A nanobody on a sigma-70 region 2 domain: what each mutation does to the predicted interface

Target, an RNA polymerase sigma-70 region 2 domain-containing protein from Sphingomonadales: MSFDDVIRSHSGLLSRIALAYEADPSQREDLKQEIVLAVWRALPSFRGQSSLKTYVASIAQKRAVTHVSRRVRSPVTEELDEELPTADLQPDEAAIVADRRARLLAAMRELSVAQRETATLMLEGFSFIEIGETLGITANAAMLRCQRAKASLVEHMGAAHGR
Starting nanobody (VHH), 120 residues: EVQLAESGGGLVEPGGSLRLSCAASGRTISRRILGWGRQAPGKQRELVATISSRGRTYYVDSVKGRFTISRDNAKNTVYLQMNSLKPEDTAVYYCNALDLLGFFGAYRSWGQGTQVTVSS

Predicted starting complex, target first:
Amino acid sequence: MSFDDVIRSHSGLLSRIALAYEADPSQREDLKQEIVLAVWRALPSFRGQSSLKTYVASIAQKRAVTHVSRRVRSPVTEELDEELPTADLQPDEAAIVADRRARLLAAMRELSVAQRETATLMLEGFSFIEIGETLGITANAAMLRCQRAKASLVEHMGAAHGR
Amino acid sequence: EVQLAESGGGLVEPGGSLRLSCAASGRTISRRILGWGRQAPGKQRELVATISSRGRTYYVDSVKGRFTISRDNAKNTVYLQMNSLKPEDTAVYYCNALDLLGFFGAYRSWGQGTQVTVSS
């Protein structure tokens, strides 16, 4: 499987991880490129000991965490929906979906790094086993983190944003 | 769509140096991952060097320390400086640009290639 095939088949996952960690479109593009190059460097070491999805997600999460830890304190303007499809929705339905997505992403960015790692994978549909493999924790620890991340997301969306 | 044209290939003795250039036209390369790949006779094309829009570089082990990729966004150009060339580096070298299409994929454009031959 070529590197290009890997990026093409996982571009959605990698882009959604970057979106969860960086609201600024320019800096998000920088993060996406860092992730892609990190995957390229790491792919020759992949031995099939986990799924390819788990392997590339682990790389992406590590780059995203490093990006956030290196981020200089700066105002960040939130921009959403440029990369997300809303096909077959009426204009009013598209606006409702876009608004809910924006609030969810804003809430995710308020989570601690550990909770955000878990929430991002949870929303991507990873099982507790897959989350554990991606983050280097047990499946039971992943389950507990998911419970806490869900609670924090509900709190941030209900208390802070009103919508 | 970006179009890529390589130059600077040629015949060189082992230990020699070459500098490849790749001129882009059509659209700007300033926001794209750029790179160089190579294809030796009878082998699959392989990526050897990449550079992000912010200038972060990555190399395969076989060229690390000998090859240097650089970019000049103002001139819409990417370069590959190849030093300490070995017969194993003989290949057609292709410039490329990777466009990340968000949630729906990625697309890589390739140039037509320039021949590099390392022999005594």
């Amino acid at each position: 499987m070529s590197f290009d095939d890997v990026i093409r088949s996982h571009s959605g996952l990698l882009s959604r991880i970057a979106l969860a960690y960086e609201a600024d479109p320019s800096q998000r593009e920088d993060l996406k490129q860092e992730i892609v190059l990190a995957v390229w460097r790491a792919l020759p070491s992949f031995r099939g000991q986990s799924s390819l999805k788990t392997y590339v997600a682990s790389i992406a999460q590590k780059r995203a965490v490093t990006h956030v830890s290196r981020r200089v304190r700066s105002p960040v303007t939130e921009e959403l929906d440029e990369e997300l499809p809303t096909a077959d929705l009426q204009p009013d339905e598209a606006a409702i979906v876009a608004d809910r997505r924006a609030r969810l992403l804003a809430a995710m960015r308020e989570l601690s790094v550990a909770q955000r790692e878990t929430a991002t994978l949870m929303l991507e549909g990873f099982s507790f086993i897959e989350i554990g493999e991606t983050l280097g924790i047990t499946a039971n620890a992943a389950m507990l983190r998911c419970q806490r991340a869900k609670a924090s997301l509900v709190e941030h969306m209900g208390a802070a944003h009103g919508r | 769509e970006v179009q890529l044209a390589e130059s600077g290939g040629g015949l060189v003795e082992p230990g020699g140096s070459l500098r490849l250039s790749c001129a882009a036209s059509g659209r700007t390369i300033s926001r794209r991952i750029l790179g160089w790949g190579r294809q030796a006779p009878g082998k699959q094309r392989e990526l050897v060097a990449t550079i992000s829009s912010r200038g972060r570089t990555y190399y395969v082990d076989s060229v690390k320390g000998r090859f240097t990729i650089s970019r000049d966004n103002a001139k819409n150009t990417v370069y590959l400086q190849m030093n300490s060339l070995k017969p194993e580096d003989t290949a057609v070298y292709y410039c490329n640009a990777l466009d990340l299409l968000g949630f729906f994929g990625a697309y890589r454009s390739w140039g037509q290639g320039t021949q590099v031959t390392v022999s005594s």

Sigma-70 family proteins guide bacterial RNA polymerase to its promoters. The binder sits on a helical face of this one, where greasy residues (Phe3, Ile7, Leu14, Val36, Leu37, Trp40) mix with acids (Asp4, Asp30, Glu34, Glu83), the basic Lys32 and Arg41, and the polar Gln33. Residues are numbered sequentially along each chain, not by an antibody scheme. Everything here, structures and binding effects alike, is computed; nothing has been measured in a laboratory.

In the starting design, CDR1 and CDR2 cover the stretch from Asp30 to Arg41. Ile33 and Tyr58 supply nonpolar contact, while Arg54 and Arg56 form salt bridges with Asp30 and Glu34. CDR3 reaches across to the other helices, with Leu100 against Val36, Phe103 near Glu83 and Arg108 paired with Asp4. Each mutation below is made on the incumbent, the best design so far.

The first step is R32E, in CDR1. Note on R32E: predicted binding goes down. Arg32 only grazes the target's Gln33, and the model gives no dependable placement for the glutamate. A likely reason is charge, since this swaps a positive side chain for a negative one near the target's acidic Asp30 and Glu34. The incumbent keeps Arg32.

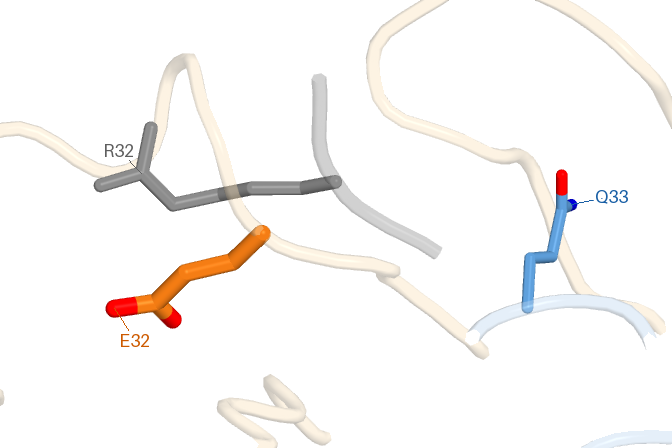
Close-up of R32E, with the old side chain in gray, the new one in orange and the target's Gln33 in blue. Only one of the repeated predictions is pictured each time, with dashes for its possible hydrogen bonds; the text counts only contacts that most of the models share.

Next come R54G+R56S, both in CDR2. For the R54G+R56S variant, we'd expect binding to be weaker than the incumbent's. Arg54 lies against the target's Asp30 and forms a salt bridge with it; Arg56 does the same with Glu34, though it also sits near two target arginines, Arg63 and Arg70. The new pose is too uncertain to read. Losing two salt bridges may explain the drop, but this step cannot divide the cost between them. Both arginines stay.

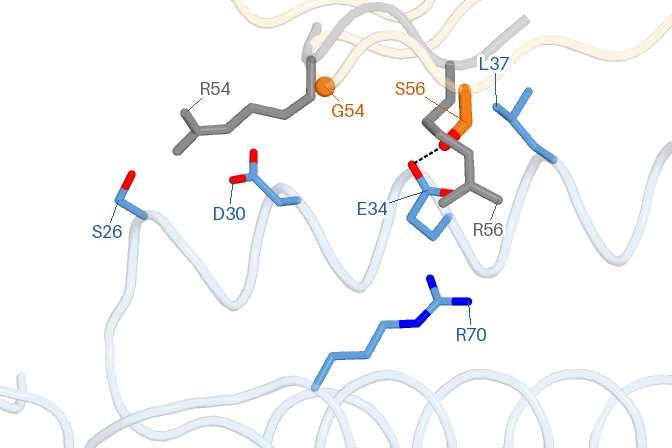
Close-up of R54G and R56S, with the target's Ser26, Asp30, Glu34, Leu37 and Arg70.

F103Y+A106S follows, in CDR3. Entry for F103Y+A106S: relative to the incumbent, predicted binding deteriorates. Phe103 rests against the target's Gly12, Arg16, Glu83 and Leu84, whereas Ala106 merely brushes Ile7 and Arg8. Both mutations add a hydroxyl, which may be unwelcome in a mostly nonpolar contact, but the variant's own contacts are unresolved and the two effects cannot be separated. Neither mutation is kept.

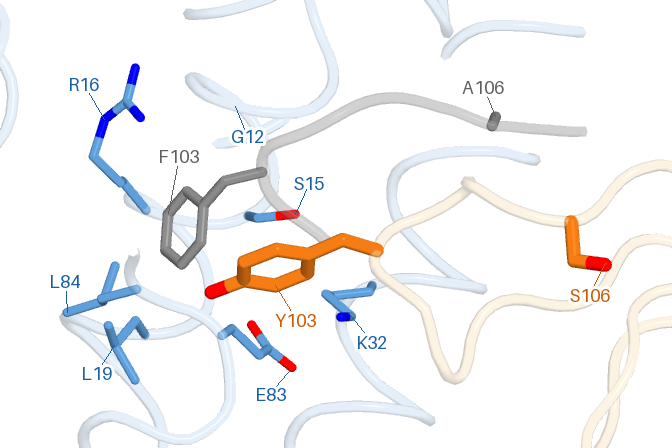
Close-up of F103Y and A106S, laid onto the earlier design's pose, with the target's Gly12, Ser15, Arg16, Leu19, Lys32, Glu83 and Leu84.

The next step is S53E, in CDR2. Variant S53E behaves, in the model, as a compromised binder. Ser53 hydrogen-bonds to the target's Gln33 twice over, through its backbone and through its side chain. Where the glutamate would settle is unclear. It is larger and negatively charged, and the target's Asp30 is close by, so crowding or repulsion is a reasonable guess. Ser53 remains.

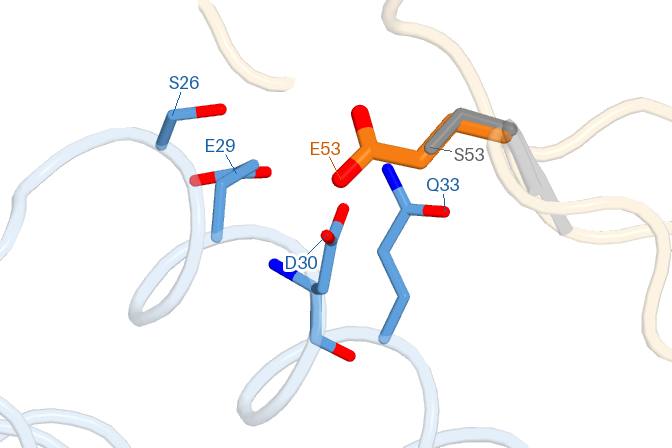
Close-up of S53E, laid onto the earlier design's pose, with the target's Ser26, Glu29, Asp30 and Gln33.

R108T moves to the far end of CDR3. Note on R108T: predicted binding goes down. Arg108 lies along the target's Asp4 and forms a salt bridge with it. Threonine is short and uncharged, so it cannot form that bridge, which probably accounts for the loss, although its actual contacts are not resolved. The arginine stays.

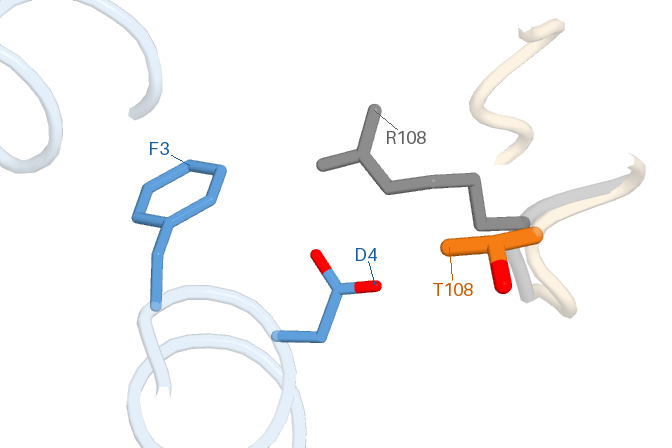
Close-up of R108T, laid onto the earlier design's pose, with the target's Phe3 and Asp4.

L100Y comes next, also in CDR3. For the L100Y variant, we'd expect binding to be weaker than the incumbent's. Leu100 nestles among the target's Lys32, Gln33 and Val36. Tyrosine is bulkier and carries a polar hydroxyl, so it may not fit the space leucine fills; the model offers no reliable pose to check this. Leu100 is retained.

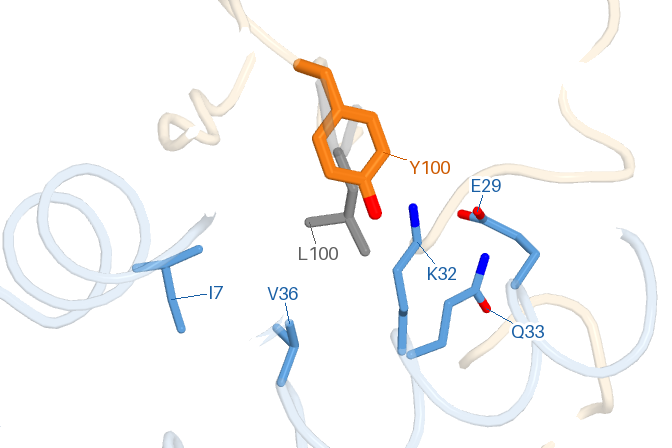
Close-up of L100Y, laid onto the earlier design's pose, with the target's Ile7, Glu29, Lys32, Gln33 and Val36.

R56S now appears alone. Entry for R56S; relative to the incumbent, predicted binding improves. The salt bridge from Arg56 to the target's Glu34 gives way to a hydrogen bond from Ser56 to the same residue. Relief from the like charges of Arg63 and Arg70 plausibly outweighs the lost bridge. Some contacts elsewhere disappear, including that of Val60 with Trp40. Since R56S alone helps, the earlier pair's deficit points to R54G. The incumbent now carries Ser56.

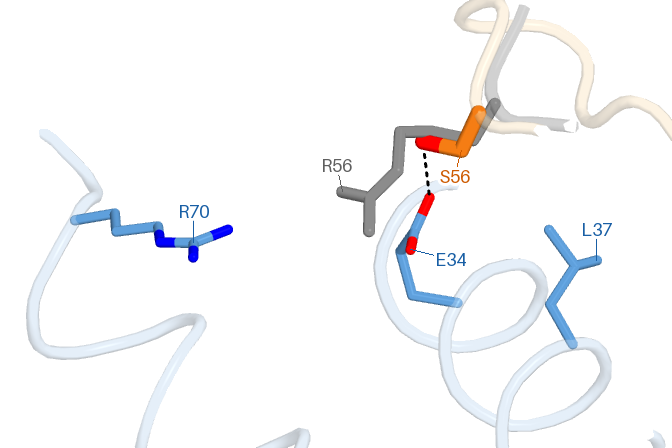
Close-up of R56S, with the target's Glu34, Leu37 and Arg70.

G102Q+R108D returns to CDR3. Variant G102Q+R108D behaves, by prediction, as a severely compromised binder. Gly102 does little more than skim the target's Glu83, while Arg108 holds its salt bridge with Asp4. An aspartate at 108 would set negative against negative, a likely source of trouble, but the pose is unresolved and the share due to G102Q is unknown. Both originals stay.

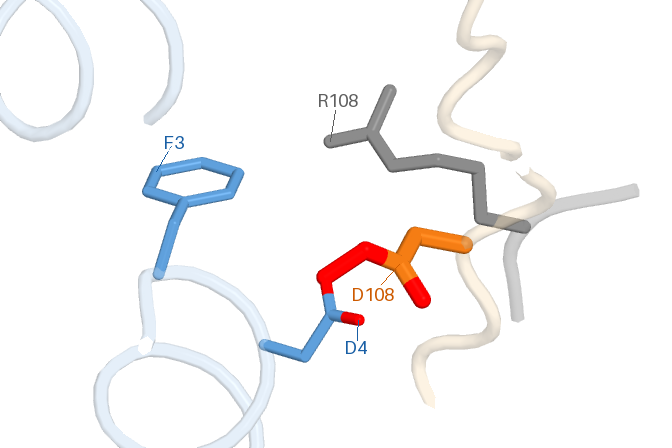
Close-up of R108D, with the target's Phe3 and Asp4.

Then I33F+L98F, one mutation in CDR1 and one in CDR3. Note on I33F+L98F: predicted binding goes down, and by a wide margin. Ile33 fits against the target's Gln33, Val36 and Leu37; Leu98 just reaches Val36. Phenylalanine is also nonpolar but larger, so poor fit is a possible cause. No trustworthy pose confirms it, and the pair leaves the blame undivided. The incumbent is unchanged.

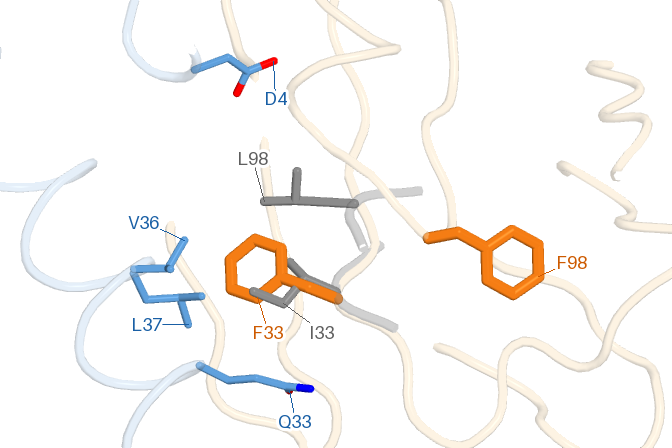
Close-up of I33F and L98F, laid onto the earlier design's pose, with the target's Asp4, Gln33, Val36 and Leu37.

R108V tries a nonpolar side chain opposite the target's Asp4. For the R108V variant, we'd expect binding to be far weaker than the incumbent's. Valine cannot replace the salt bridge that Arg108 makes, and it would leave an acid facing a greasy side chain. That is the probable reason, though the model does not place the valine with confidence. Arg108 stays.

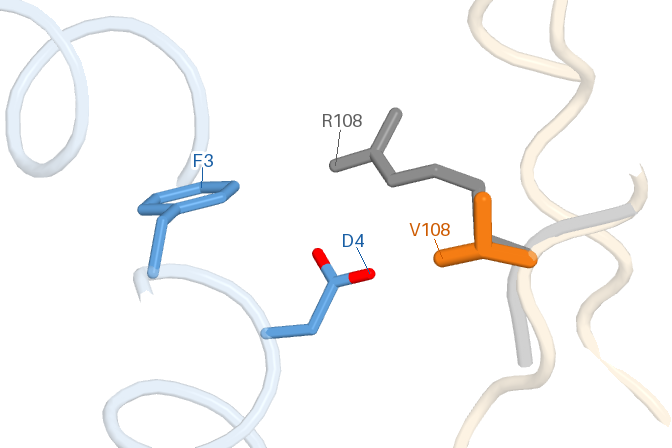
Close-up of R108V, laid onto the earlier design's pose, with the target's Phe3 and Asp4.

R108K keeps the positive charge at the same position. Entry for R108K; relative to the incumbent, predicted binding deteriorates badly. Lysine could in principle pair with the target's Asp4 as arginine does, but its contacts are unresolved. Charge alone therefore seems not to be enough here, and the contacts do not show what else is missing. Arg108 is kept again.

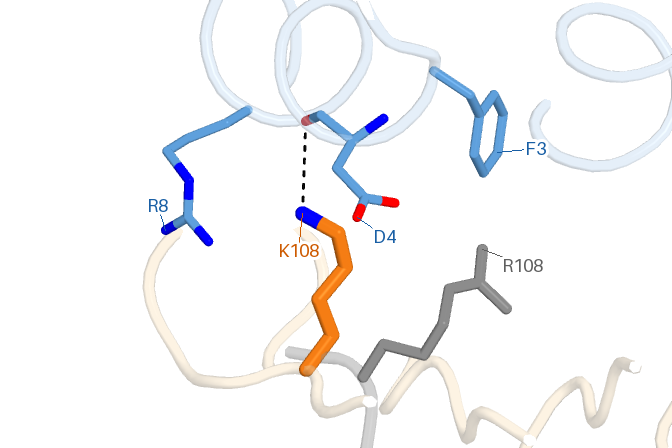
Close-up of R108K, with the target's Phe3, Asp4 and Arg8.

S52T is a small change in CDR2. Variant S52T behaves as an improved binder in the model. Ser52 touches the target's Leu37; Thr52 touches both Leu37 and Gln33. The extra methyl group probably provides the added contact. Around it, Tyr58 gains Leu37 while Ile33 and Thr50 let go of it, and Gly105 regains a backbone hydrogen bond to Ser11. The incumbent now carries Thr52 and Ser56.

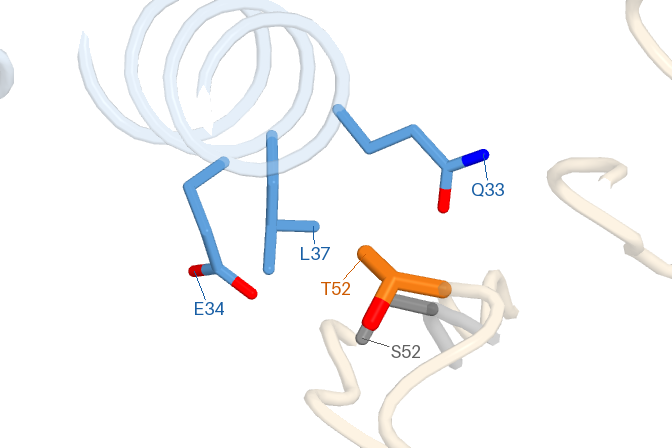
Close-up of S52T, with the target's Gln33, Glu34 and Leu37.

T52S+F104L undoes that change and adds one in CDR3. Note on T52S+F104L: predicted binding goes down. Ser52 keeps Leu37 and picks up a hydrogen bond to the target's Glu34, but loses Gln33. Phe104 had only light contact with Ser11 and Glu83, and Leu104 has none that lasts. Reversing the gain at 52 would itself be a step back, so the effect of F104L stays unclear. Thr52 and Phe104 remain.

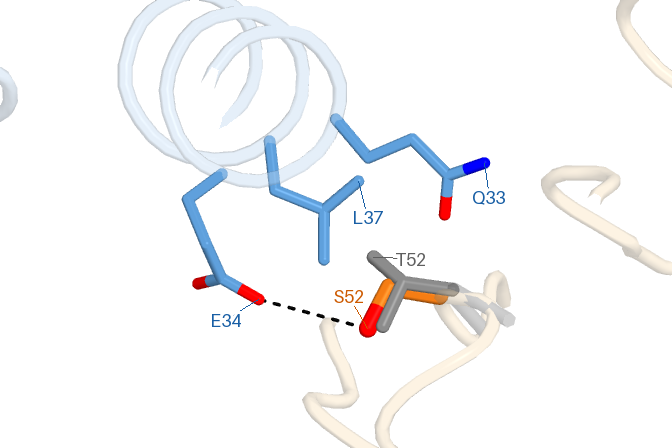
Close-up of T52S, with the target's Gln33, Glu34 and Leu37.

L101G+F104T changes two large CDR3 side chains into small ones. For the L101G+F104T variant, we'd expect binding to be stronger than the incumbent's. Leu101 has no lasting contact, whereas Gly101 makes a backbone hydrogen bond to the target's Lys32. Thr104 touches Ser11 only lightly. Neighboring Phe103 gains Ile7, Ser11 and Leu14, perhaps because the smaller residues let the loop resettle. Neither mutation can claim the credit alone. Both join Thr52 and Ser56 in the incumbent.

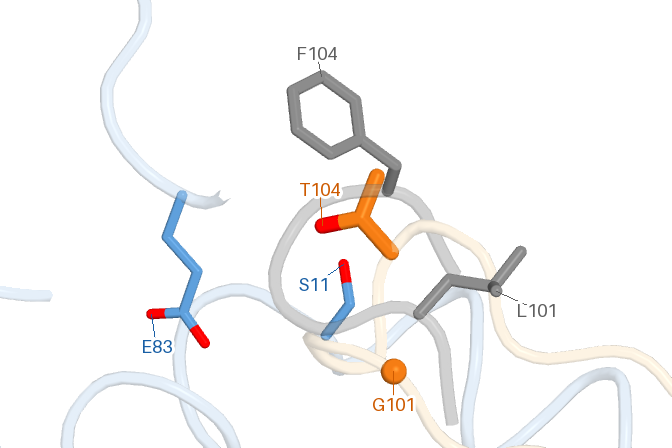
Close-up of L101G and F104T, with the target's Ser11 and Glu83.

L100E+R108W alters two CDR3 contact residues. Entry for L100E+R108W; relative to the incumbent, predicted binding deteriorates sharply. Glu100 loses leucine's contacts with Lys32, Gln33 and Val36. Trp108 gains the target's Phe3, Val36 and Trp40 but gives up the salt bridge with Asp4, and Arg54 loses its own with Asp30. The new aromatic contact evidently does not make up for these losses, though the two mutations cannot be told apart. Neither is kept.

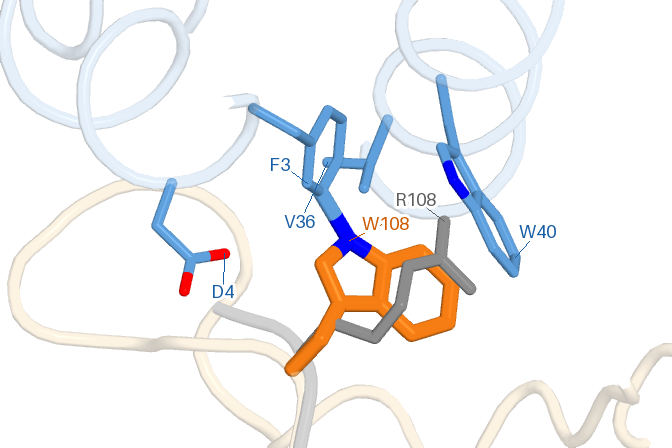
Close-up of R108W, with the old binder laid onto the new pose and the target's Phe3, Asp4, Val36 and Trp40.

R108S puts a small polar residue at the same place. Variant R108S behaves as a compromised binder, according to the model. Ser108 still hydrogen-bonds to the target's Asp4, but the salt bridge is gone, and Phe103 loses Ile7, Ser11 and Leu14. An uncharged hydrogen bond is probably a poor substitute for the charged pair. Arg108 stays.

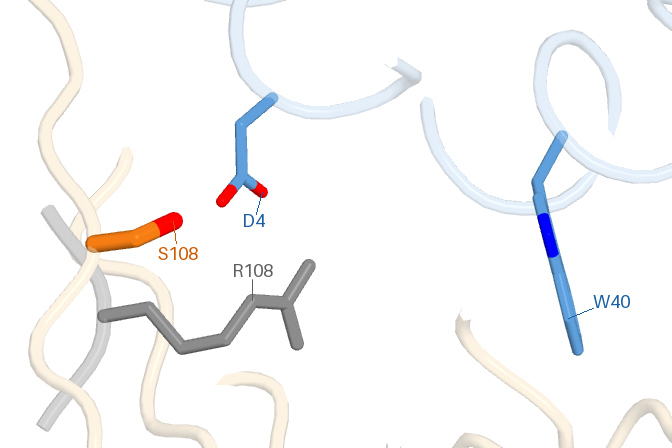
Close-up of R108S, with the target's Asp4 and Trp40.

G102A adds a single methyl group in CDR3. Note on G102A: predicted binding stays put. Gly102 lightly meets the target's Ser11, Ser15, Lys32 and Glu83, and Ala102 keeps only a glancing touch on Glu83. Contacts this slight probably carry little weight. With no gain to justify a change, the incumbent keeps glycine.

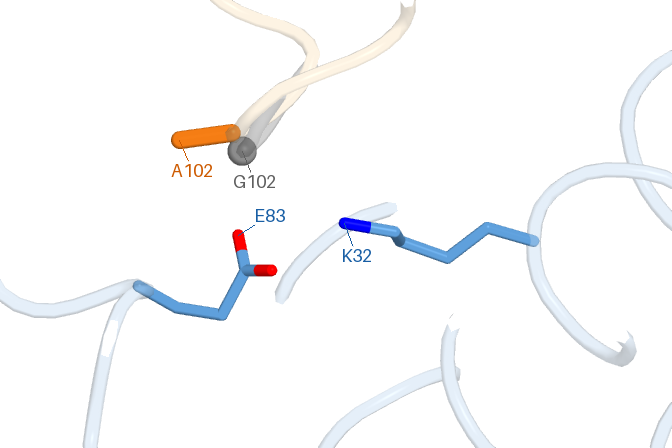
Close-up of G102A, with the target's Lys32 and Glu83.

S56D+L100Y joins a CDR2 change to one in CDR3. For the S56D+L100Y variant, we'd expect binding to be far weaker than the incumbent's. Asp56 places a negative charge near the target's Glu34, where Ser56 had a hydrogen bond. Tyr100 meets Ile7, Ser11, Lys32 and Val36, and its side chain hydrogen-bonds to the backbone of Ser11, yet Gly101 loses its bond to Lys32 and Phe103 loses Ile7 and Ser11. Repulsion at 56 is a likely contributor, but the shares are not separable. Both mutations are dropped.

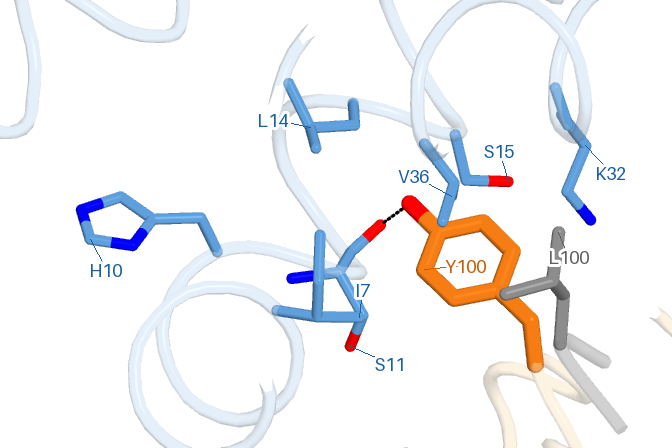
Close-up of L100Y, with the target's Ile7, His10, Ser11, Leu14, Ser15, Lys32 and Val36.

The best design overall is therefore the incumbent carrying S52T, R56S, L101G and F104T, and it is predicted to bind far more strongly than the start.

Final design: EVQLAESGGGLVEPGGSLRLSCAASGRTISRRILGWGRQAPGKQRELVATITSRGSTYYVDSVKGRFTISRDNAKNTVYLQMNSLKPEDTAVYYCNALDLGGFTGAYRSWGQGTQVTVSS

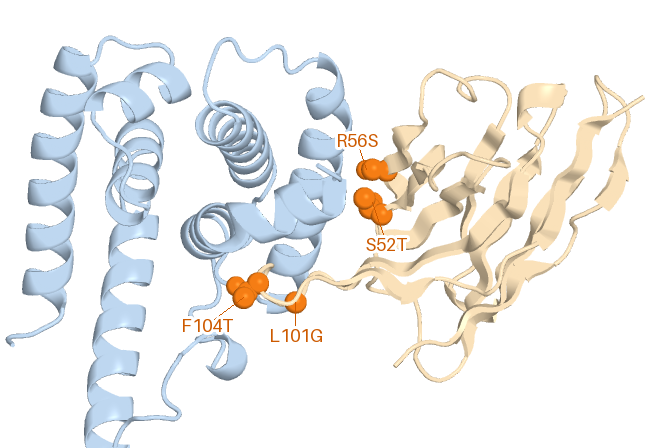
The whole final complex, with the target in pale blue, the binder in pale orange and the side chains that differ from the start as orange spheres.

What the predictions favor is a binder that matches this surface patch by patch. Opposite the target's Asp4, position 108 wants arginine: threonine, valine, lysine and serine each weaken predicted binding on their own, and aspartate and tryptophan do so in pairs. Facing Asp30, Arg54 appears worth keeping, since adding R54G to the favorable R56S turns a gain into a loss. Near Glu34, position 56 favors a small, neutral, polar serine; arginine is less favorable beside the target's Arg63 and Arg70, and aspartate is suspect, though tested only alongside L100Y.

Around Gln33 and Leu37, threonine at 52 is preferred to serine, and serine at 53 to glutamate. Leu100 suits the patch formed by Lys32, Gln33 and Val36; tyrosine there is unfavorable alone, and glutamate does poorly in a pair. Ile33 and Phe103 supply nonpolar contact, and the paired changes that include them give no reason to replace either. Small residues at 101 and 104 are favored together, with their separate effects unknown, while position 102 accepts alanine without gain. The main things to avoid are added negative charge near the target's acids, loss of the Asp4 salt bridge, and the assumption that more contact, or a similar charge, will make up for a partner that already fits.